Side-chain replacements in a minibinder against ATP synthase subunit delta

The target is ATP synthase subunit delta from Flavobacteriales.

Target sequence: MIKQVAAIRYAKAYFAHCQYTNSTEEVVIESENLIEILSNNSNLYKTLKNKIVPNQTKKKILLSICGNVSENLESFIEMLVRKNRLDLFNDILNQFIELYKTSSGIETCYLTSAHKTTSNIEENLRFLIKKITKNKIKIINIVDKDLIGGFIIKVGDVQFDNSVSSTLSKLKTTLKKENTFI

Starting binder sequence: MSDEERLRELLRRHLPRMSGAEIERAVRELYRELSQLPPQPREAAIAMFKAYLEDDDDDDDDDDDDDDDDEEEADVRVMLNFLSLFRRQIRRRQ

Structure prediction before any mutation:
Amino acid sequence: MIKQVAAIRYAKAYFAHCQYTNSTEEVVIESENLIEILSNNSNLYKTLKNKIVPNQTKKKILLSICGNVSENLESFIEMLVRKNRLDLFNDILNQFIELYKTSSGIETCYLTSAHKTTSNIEENLRFLIKKITKNKIKIINIVDKDLIGGFIIKVGDVQFDNSVSSTLSKLKTTLKKENTFI
Amino acid sequence: MSDEERLRELLRRHLPRMSGAEIERAVRELYRELSQLPPQPREAAIAMFKAYLEDDDDDDDDDDDDDDDDEEEADVRVMLNFLSLFRRQIRRRQ
Repeated sequence: MIKQVAAIRYAKAYFAHCQYTNSTEEVVIESENLIEILSNNSNLYKTLKNKIVPNQTKKKILLSICGNVSENLESFIEMLVRKNRLDLFNDILNQFIELYKTSSGIETCYLTSAHKTTSNIEENLRFLIKKITKNKIKIINIVDKDLIGGFIIKVGDVQFDNSVSSTLSKLKTTLKKENTFI
Repeated sequence: MSDEERLRELLRRHLPRMSGAEIERAVRELYRELSQLPPQPREAAIAMFKAYLEDDDDDDDDDDDDDDDDEEEADVRVMLNFLSLFRRQIRRRQ
């Protein structure tokens, strides 16, 4: 619980720094690569969490596996090493990517229906959501033939399982309640 | 409250082993770098310093280095290095 709060704080602060240096896209790509490396290298991940390993050794191992990193990321890693927080590295990178997705204004809307929707239906949904939020919407239609009728709309962490009008009313309420800053 | 006063309070709260004179020197150095930033980047820098300094986890650092005062001065040096990089990158990009 406290570790997730610290990870969010670091990620928010680092993201703001990257915005002012116009480096967010570069750092997002780096972060995605690093997360993949960590997910495929459990020994590296365990080493980062091991309290016995000296912090400078953790940094050396991390950089030897990851290769060149940007000046921004290297400076940030130095701060984490100084505070013994390389155990949060993976969480911070994931939070950074989530901040980037939110700041880019693109939300993915999963539309599950018994049959593939027409472009007319997608256009109407996009139009109604656009009136509610300034975010751009990417619609992914998932066909589930076991769905008897109606549809399921999932946007972010919120899921609606009803008719289009009822679901859009619930989305409108949810989106007004969740501003982008919390 | 001014940005200088915010830095002073932040350092006093989180670097208690530094003397008042050391705190004032650190504030002066940090504020000199911070004041060269436009207002919005200053807020980002202060937020980073808060995240860094408020990360006071009770997990033991079992390293006994005999230089605890130097450890807090190292914190100030890390923050200064961050500001120097931040300023350089904003100047280059803006």

All structures and rankings here are computer predictions of binding, not measurements.

1. The first replacement is Tyr52 to Leu, in the binder's third helix. The tyrosine lies against the target's Met79, Arg82 and Lys83, with a backbone hydrogen bond to Lys83. The variant ranks lower than the starting design, which stays in place. No reliable bound arrangement is predicted with leucine, so the reason is an inference: a shorter, branched side chain may not cover the methionine and the long lysine and arginine stems as a flat ring does.

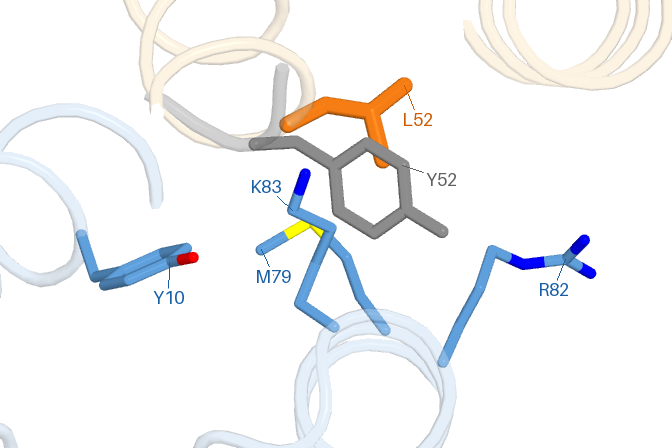
Binder Tyr52 to Leu, with the old side chain in gray, the new one in orange, and target Tyr10, Met79, Arg82 and Lys83 in blue. In every panel, a dashed line is a polar contact in that particular model; a bond that most other predictions lack is treated as absent in the text.

2. Next comes Gln40 to Gly, also in helix 3, where the glutamine rests on the target's Tyr20. This ranks higher and becomes the best design so far. Glycine only grazes Tyr20, so the contacts do not explain the gain, though they suggest the glutamine is dispensable.

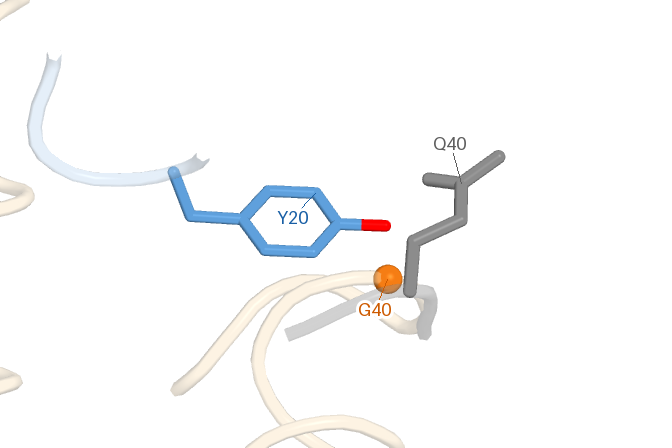
Binder Gln40 to Gly, beside target Tyr20.

3. In binder helix 4, Ile90 to Leu alters another neighbor of the target's Tyr20. The ranking is about the same, and isoleucine stays. Leucine leans on the same ring, so either branching pattern seems to supply enough nonpolar surface.

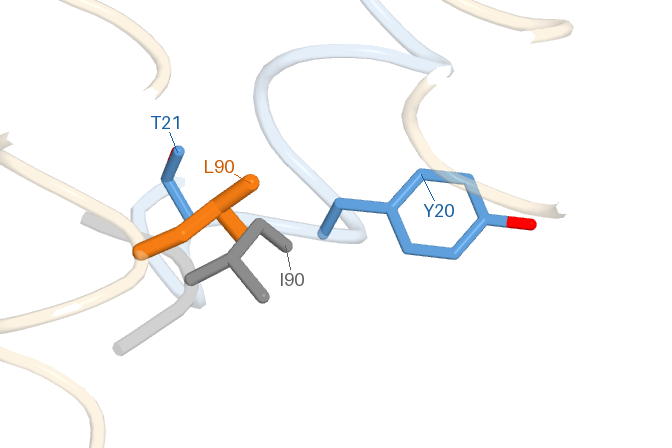
Binder Ile90 to Leu, with target Tyr20 and Thr21.

4. Asp75 to Trp replaces a helix 4 residue that forms a salt bridge with the target's Arg82. The variant ranks lower and is dropped. It cannot be placed on the target with confidence. Losing the negative charge beside a basic patch is a plausible cause, although the bulk of the indole could also be responsible.

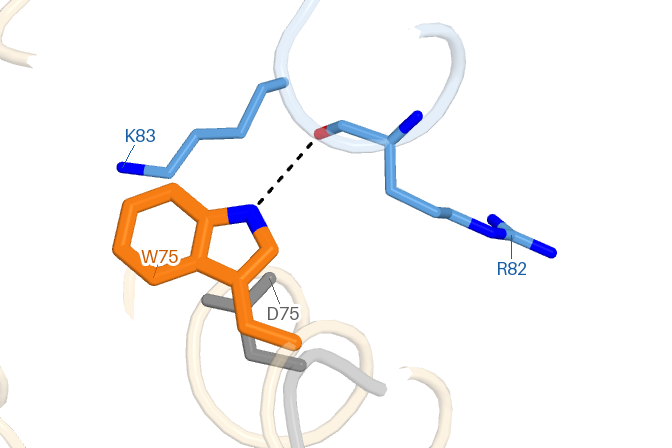
Binder Asp75 to Trp, near target Arg82 and Lys83.

5. Further along helix 4, Gln89 to Gly removes a side chain that touches the target's Thr21 and hydrogen-bonds to its Asn72. It ranks lower than the best design so far. Glycine hardly reaches Thr21, and the binder's Ile90 also loses contact with target Tyr20. The replacement probably leaves a gap, and glycine's flexibility may loosen this end of the helix.

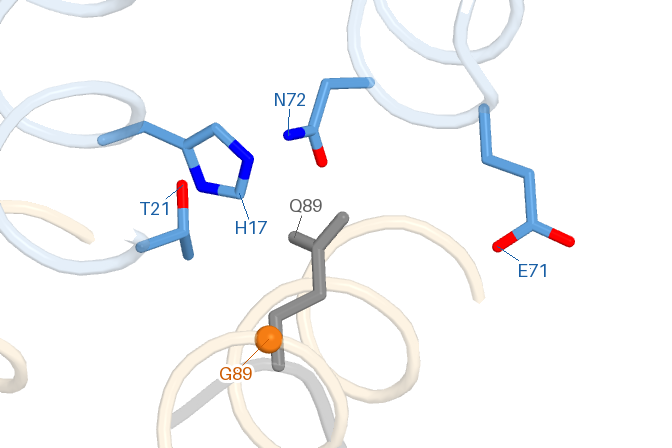
Binder Gln89 to Gly, with target His17, Thr21, Glu71 and Asn72.

6. Phe86 to Ile changes a helix 4 residue whose ring sits against the target's His17, Tyr20 and Thr21. The result ranks lower, so phenylalanine remains. The prediction yields no dependable complex to inspect. Isoleucine is hydrophobic too, which suggests that this site needs the reach or flat shape of the ring.

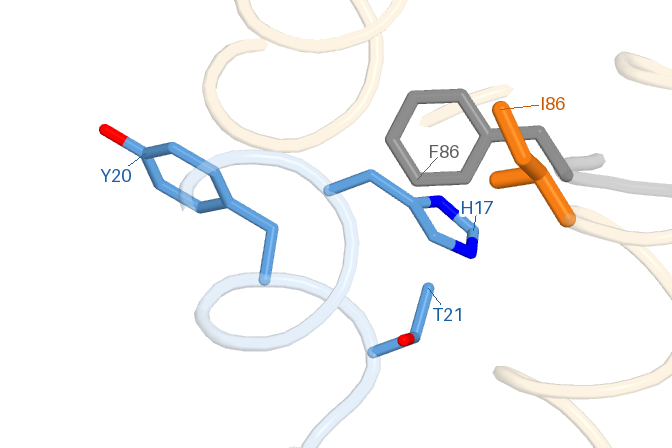
Binder Phe86 to Ile, with target His17, Tyr20 and Thr21.

7. Gln89 to His returns to the binder glutamine that meets target Thr21 and Asn72. This variant ranks lower and is set aside. Its position on the target is uncertain. Histidine can form hydrogen bonds, but its rigid ring may fit poorly in a space that takes glutamine's slender, flexible chain.

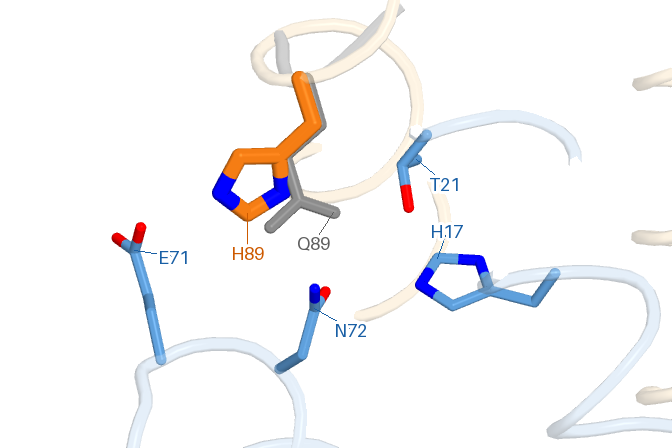
Binder Gln89 to His, laid onto the earlier design's pose, with target His17, Thr21, Glu71 and Asn72.

8. This variant combines Tyr31 to Met in helix 2, Tyr52 to Phe in helix 3, Asp58 to Glu in a loop, and Leu85 to Arg in helix 4. Tyr31 and Asp58 have no consistent target contact, Tyr52 lies on target Met79, Arg82 and Lys83, and Leu85 touches target Glu71. The combination ranks higher, and all four replacements carry forward. Met31 and Glu58 find no steady partner, while Phe52 keeps the tyrosine's contacts, including the backbone hydrogen bond. The binder's new Arg85 rests on target Ser75, and its Arg93 gains a salt bridge with target Glu26. Arginine may suit this polar region better than leucine, but the gain cannot be assigned to any one replacement.

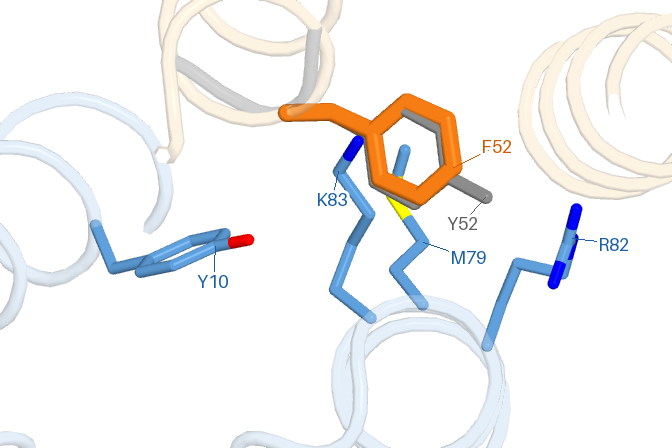
Binder Tyr52 to Phe, with target Tyr10, Met79, Arg82 and Lys83.

9. Ala47 to Met lengthens a helix 3 side chain that only just reaches the target's Ala13. The variant ranks higher and takes over as the best design so far. Methionine settles against target Lys12 and Ala13, although the salt bridge between binder Arg93 and target Glu26 disappears. The longer side chain likely buries nonpolar surface that alanine leaves open, including the lysine's hydrocarbon stem. The lost salt bridge appears not to be essential.

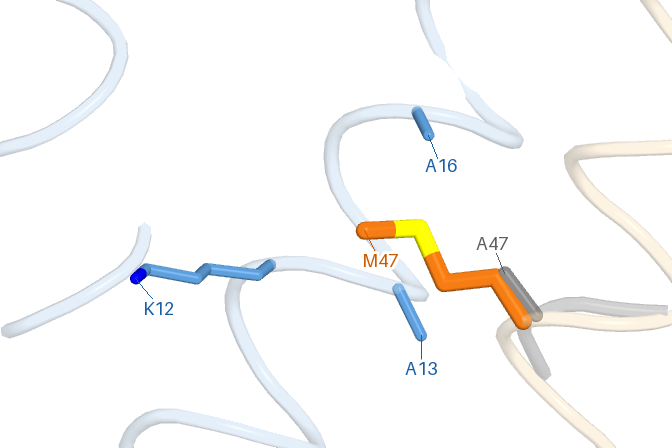
Binder Ala47 to Met, with target Lys12, Ala13 and Ala16.

10. Phe82 to Tyr adds a hydroxyl to a helix 4 ring that contacts the target's His17, Ser75 and Met79. It ranks higher and is kept. Tyrosine stays against His17 and Met79, gives up Ser75, and forms a hydrogen bond to His17. Elsewhere, binder Asp56 loses a backbone hydrogen bond to target Arg85, and binder Asp59 loses a salt bridge with target Lys3 and its packing against target Lys51. The likely benefit is that the histidine gains a polar partner while the ring goes on covering the methionine.

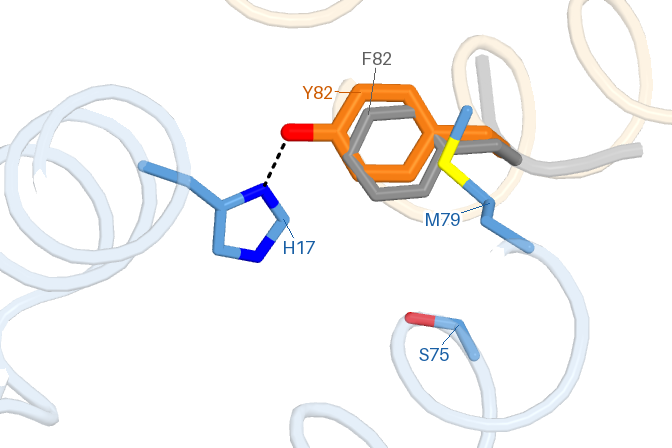
Binder Phe82 to Tyr, with target His17, Ser75 and Met79.

11. Phe52 to Tyr restores the original residue where helix 3 meets target Met79, Arg82 and Lys83. The ranking hardly moves, and phenylalanine stays. Tyrosine makes the same contacts, so the hydroxyl seems unimportant here, while the leucine result points to a need for the ring. This also suggests that variant 8 owes its gain to its other replacements.

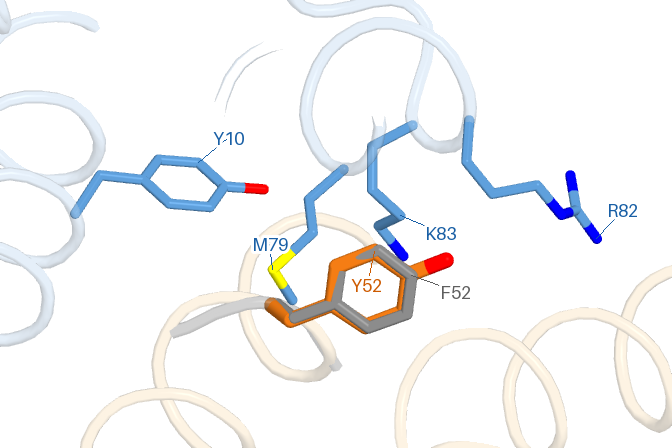
Binder Phe52 to Tyr, with target Tyr10, Met79, Arg82 and Lys83.

12. Glu58 to Phe puts an aromatic group at a binder loop position that has no steady target contact. The variant ranks about level with the best design so far and is not adopted. Phenylalanine reaches the target's Ile2, while binder Asp55 loses its backbone hydrogen bond to target Lys83. These changes may offset each other, or a contact from this loop may simply count for little.

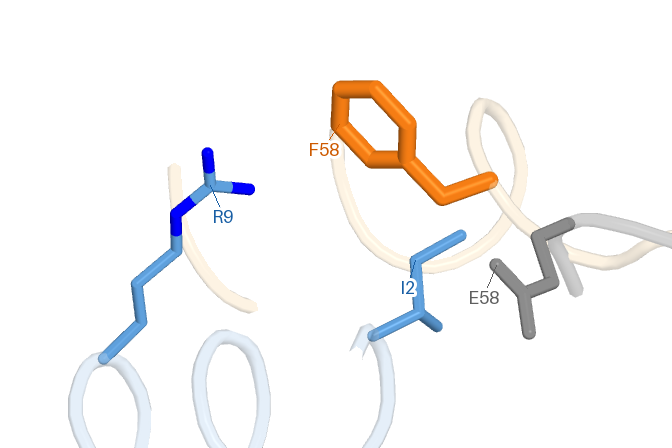
Binder Glu58 to Phe, with target Ile2 and Arg9.

13. In the same loop, Asp59 to Gly removes a carboxylate that now forms a salt bridge with the target's Lys51. The ranking is essentially unchanged, so aspartate remains. Glycine has no lasting contact with the target. The bridge probably contributes little, as is common for charge pairs on mobile, water-exposed loops.

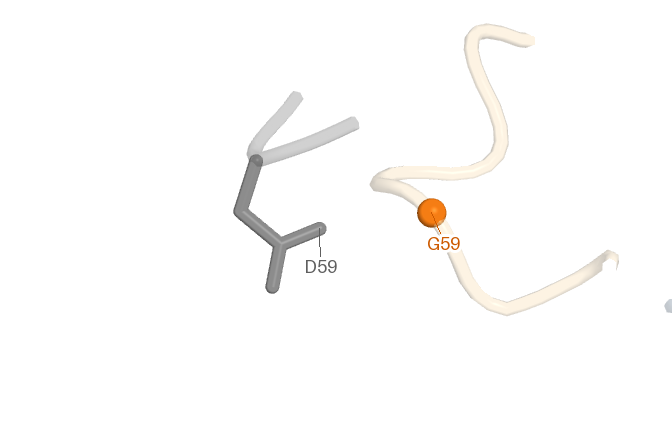
Binder Asp59 to Gly, with the old binder laid onto the new pose and no target residue close enough to draw.

14. Ala74 to Ile enlarges a helix 4 residue that touches the target's Arg82. This ranks about the same, and alanine is retained. Isoleucine meets the same arginine and finds no new partner, so the extra bulk seems tolerated without being useful.

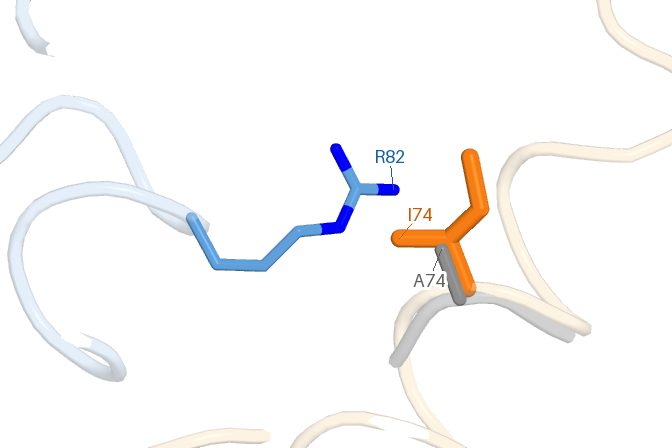
Binder Ala74 to Ile, beside target Arg82.

15. Gln89 to Met replaces the helix 4 glutamine, which at this stage touches target Thr21 and hydrogen-bonds to target His17. The variant ranks higher and is kept. Methionine gives up the hydrogen bond but nestles among the target's His17, Thr21, Glu71 and Asn72. Taken with the glycine and histidine results, this suggests that the site favors a long, flexible side chain that fills the space, with no need for a polar tip.

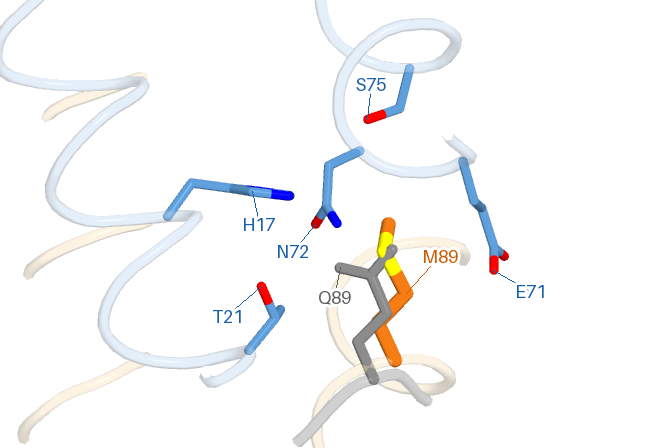
Binder Gln89 to Met, with target His17, Thr21, Glu71, Asn72 and Ser75.

Variant 15 is the best design overall. It ranks far higher than the start, and its interface is predicted with confidence. It carries Tyr31 to Met, Gln40 to Gly, Ala47 to Met, Tyr52 to Phe, Asp58 to Glu, Phe82 to Tyr, Leu85 to Arg and Gln89 to Met.

Final binder sequence: MSDEERLRELLRRHLPRMSGAEIERAVRELMRELSQLPPGPREAAIMMFKAFLEDDDEDDDDDDDDDDDDEEEADVRVMLNYLSRFRRMIRRRQ

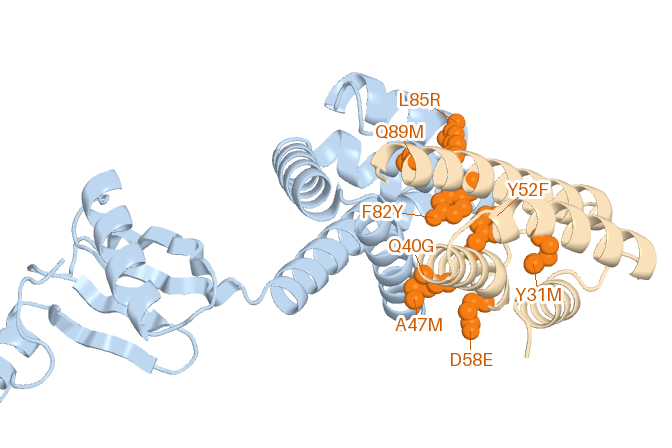
The whole final complex, with the target in pale blue, the binder in pale orange, and side chains that differ from the start as orange spheres.

For this target, the predictions favor a largely nonpolar face built from binder helices 3 and 4. On helix 3, they prefer methionine over alanine at 47, against target Lys12 and Ala13, and an aromatic ring at 52, against target Met79, Arg82 and Lys83. On helix 4, they favor a hydrogen-bonding tyrosine at 82, a phenylalanine at 86 and a flexible methionine at 89, all around target His17. Either isoleucine or leucine serves at 90. Binder Ala44, Met48, Ala51 and Val78 also line this face, though no variant tests them.

The modelled interface also pairs binder acids with target bases: Glu54 with Arg9, Asp55 with Arg85, Asp56 with Lys83, and Asp75 with Arg82 and Lys83. Of these acids only Asp75 is tested, and the result favors keeping it.

The predictions disfavor trading the binder's rings at 52 and 86 for branched aliphatic side chains, putting tryptophan at 75, or putting glycine or histidine at 89. They prefer glycine to glutamine at 40 for no clear structural reason, and are largely indifferent to the replacements tried at 58, 59 and 74.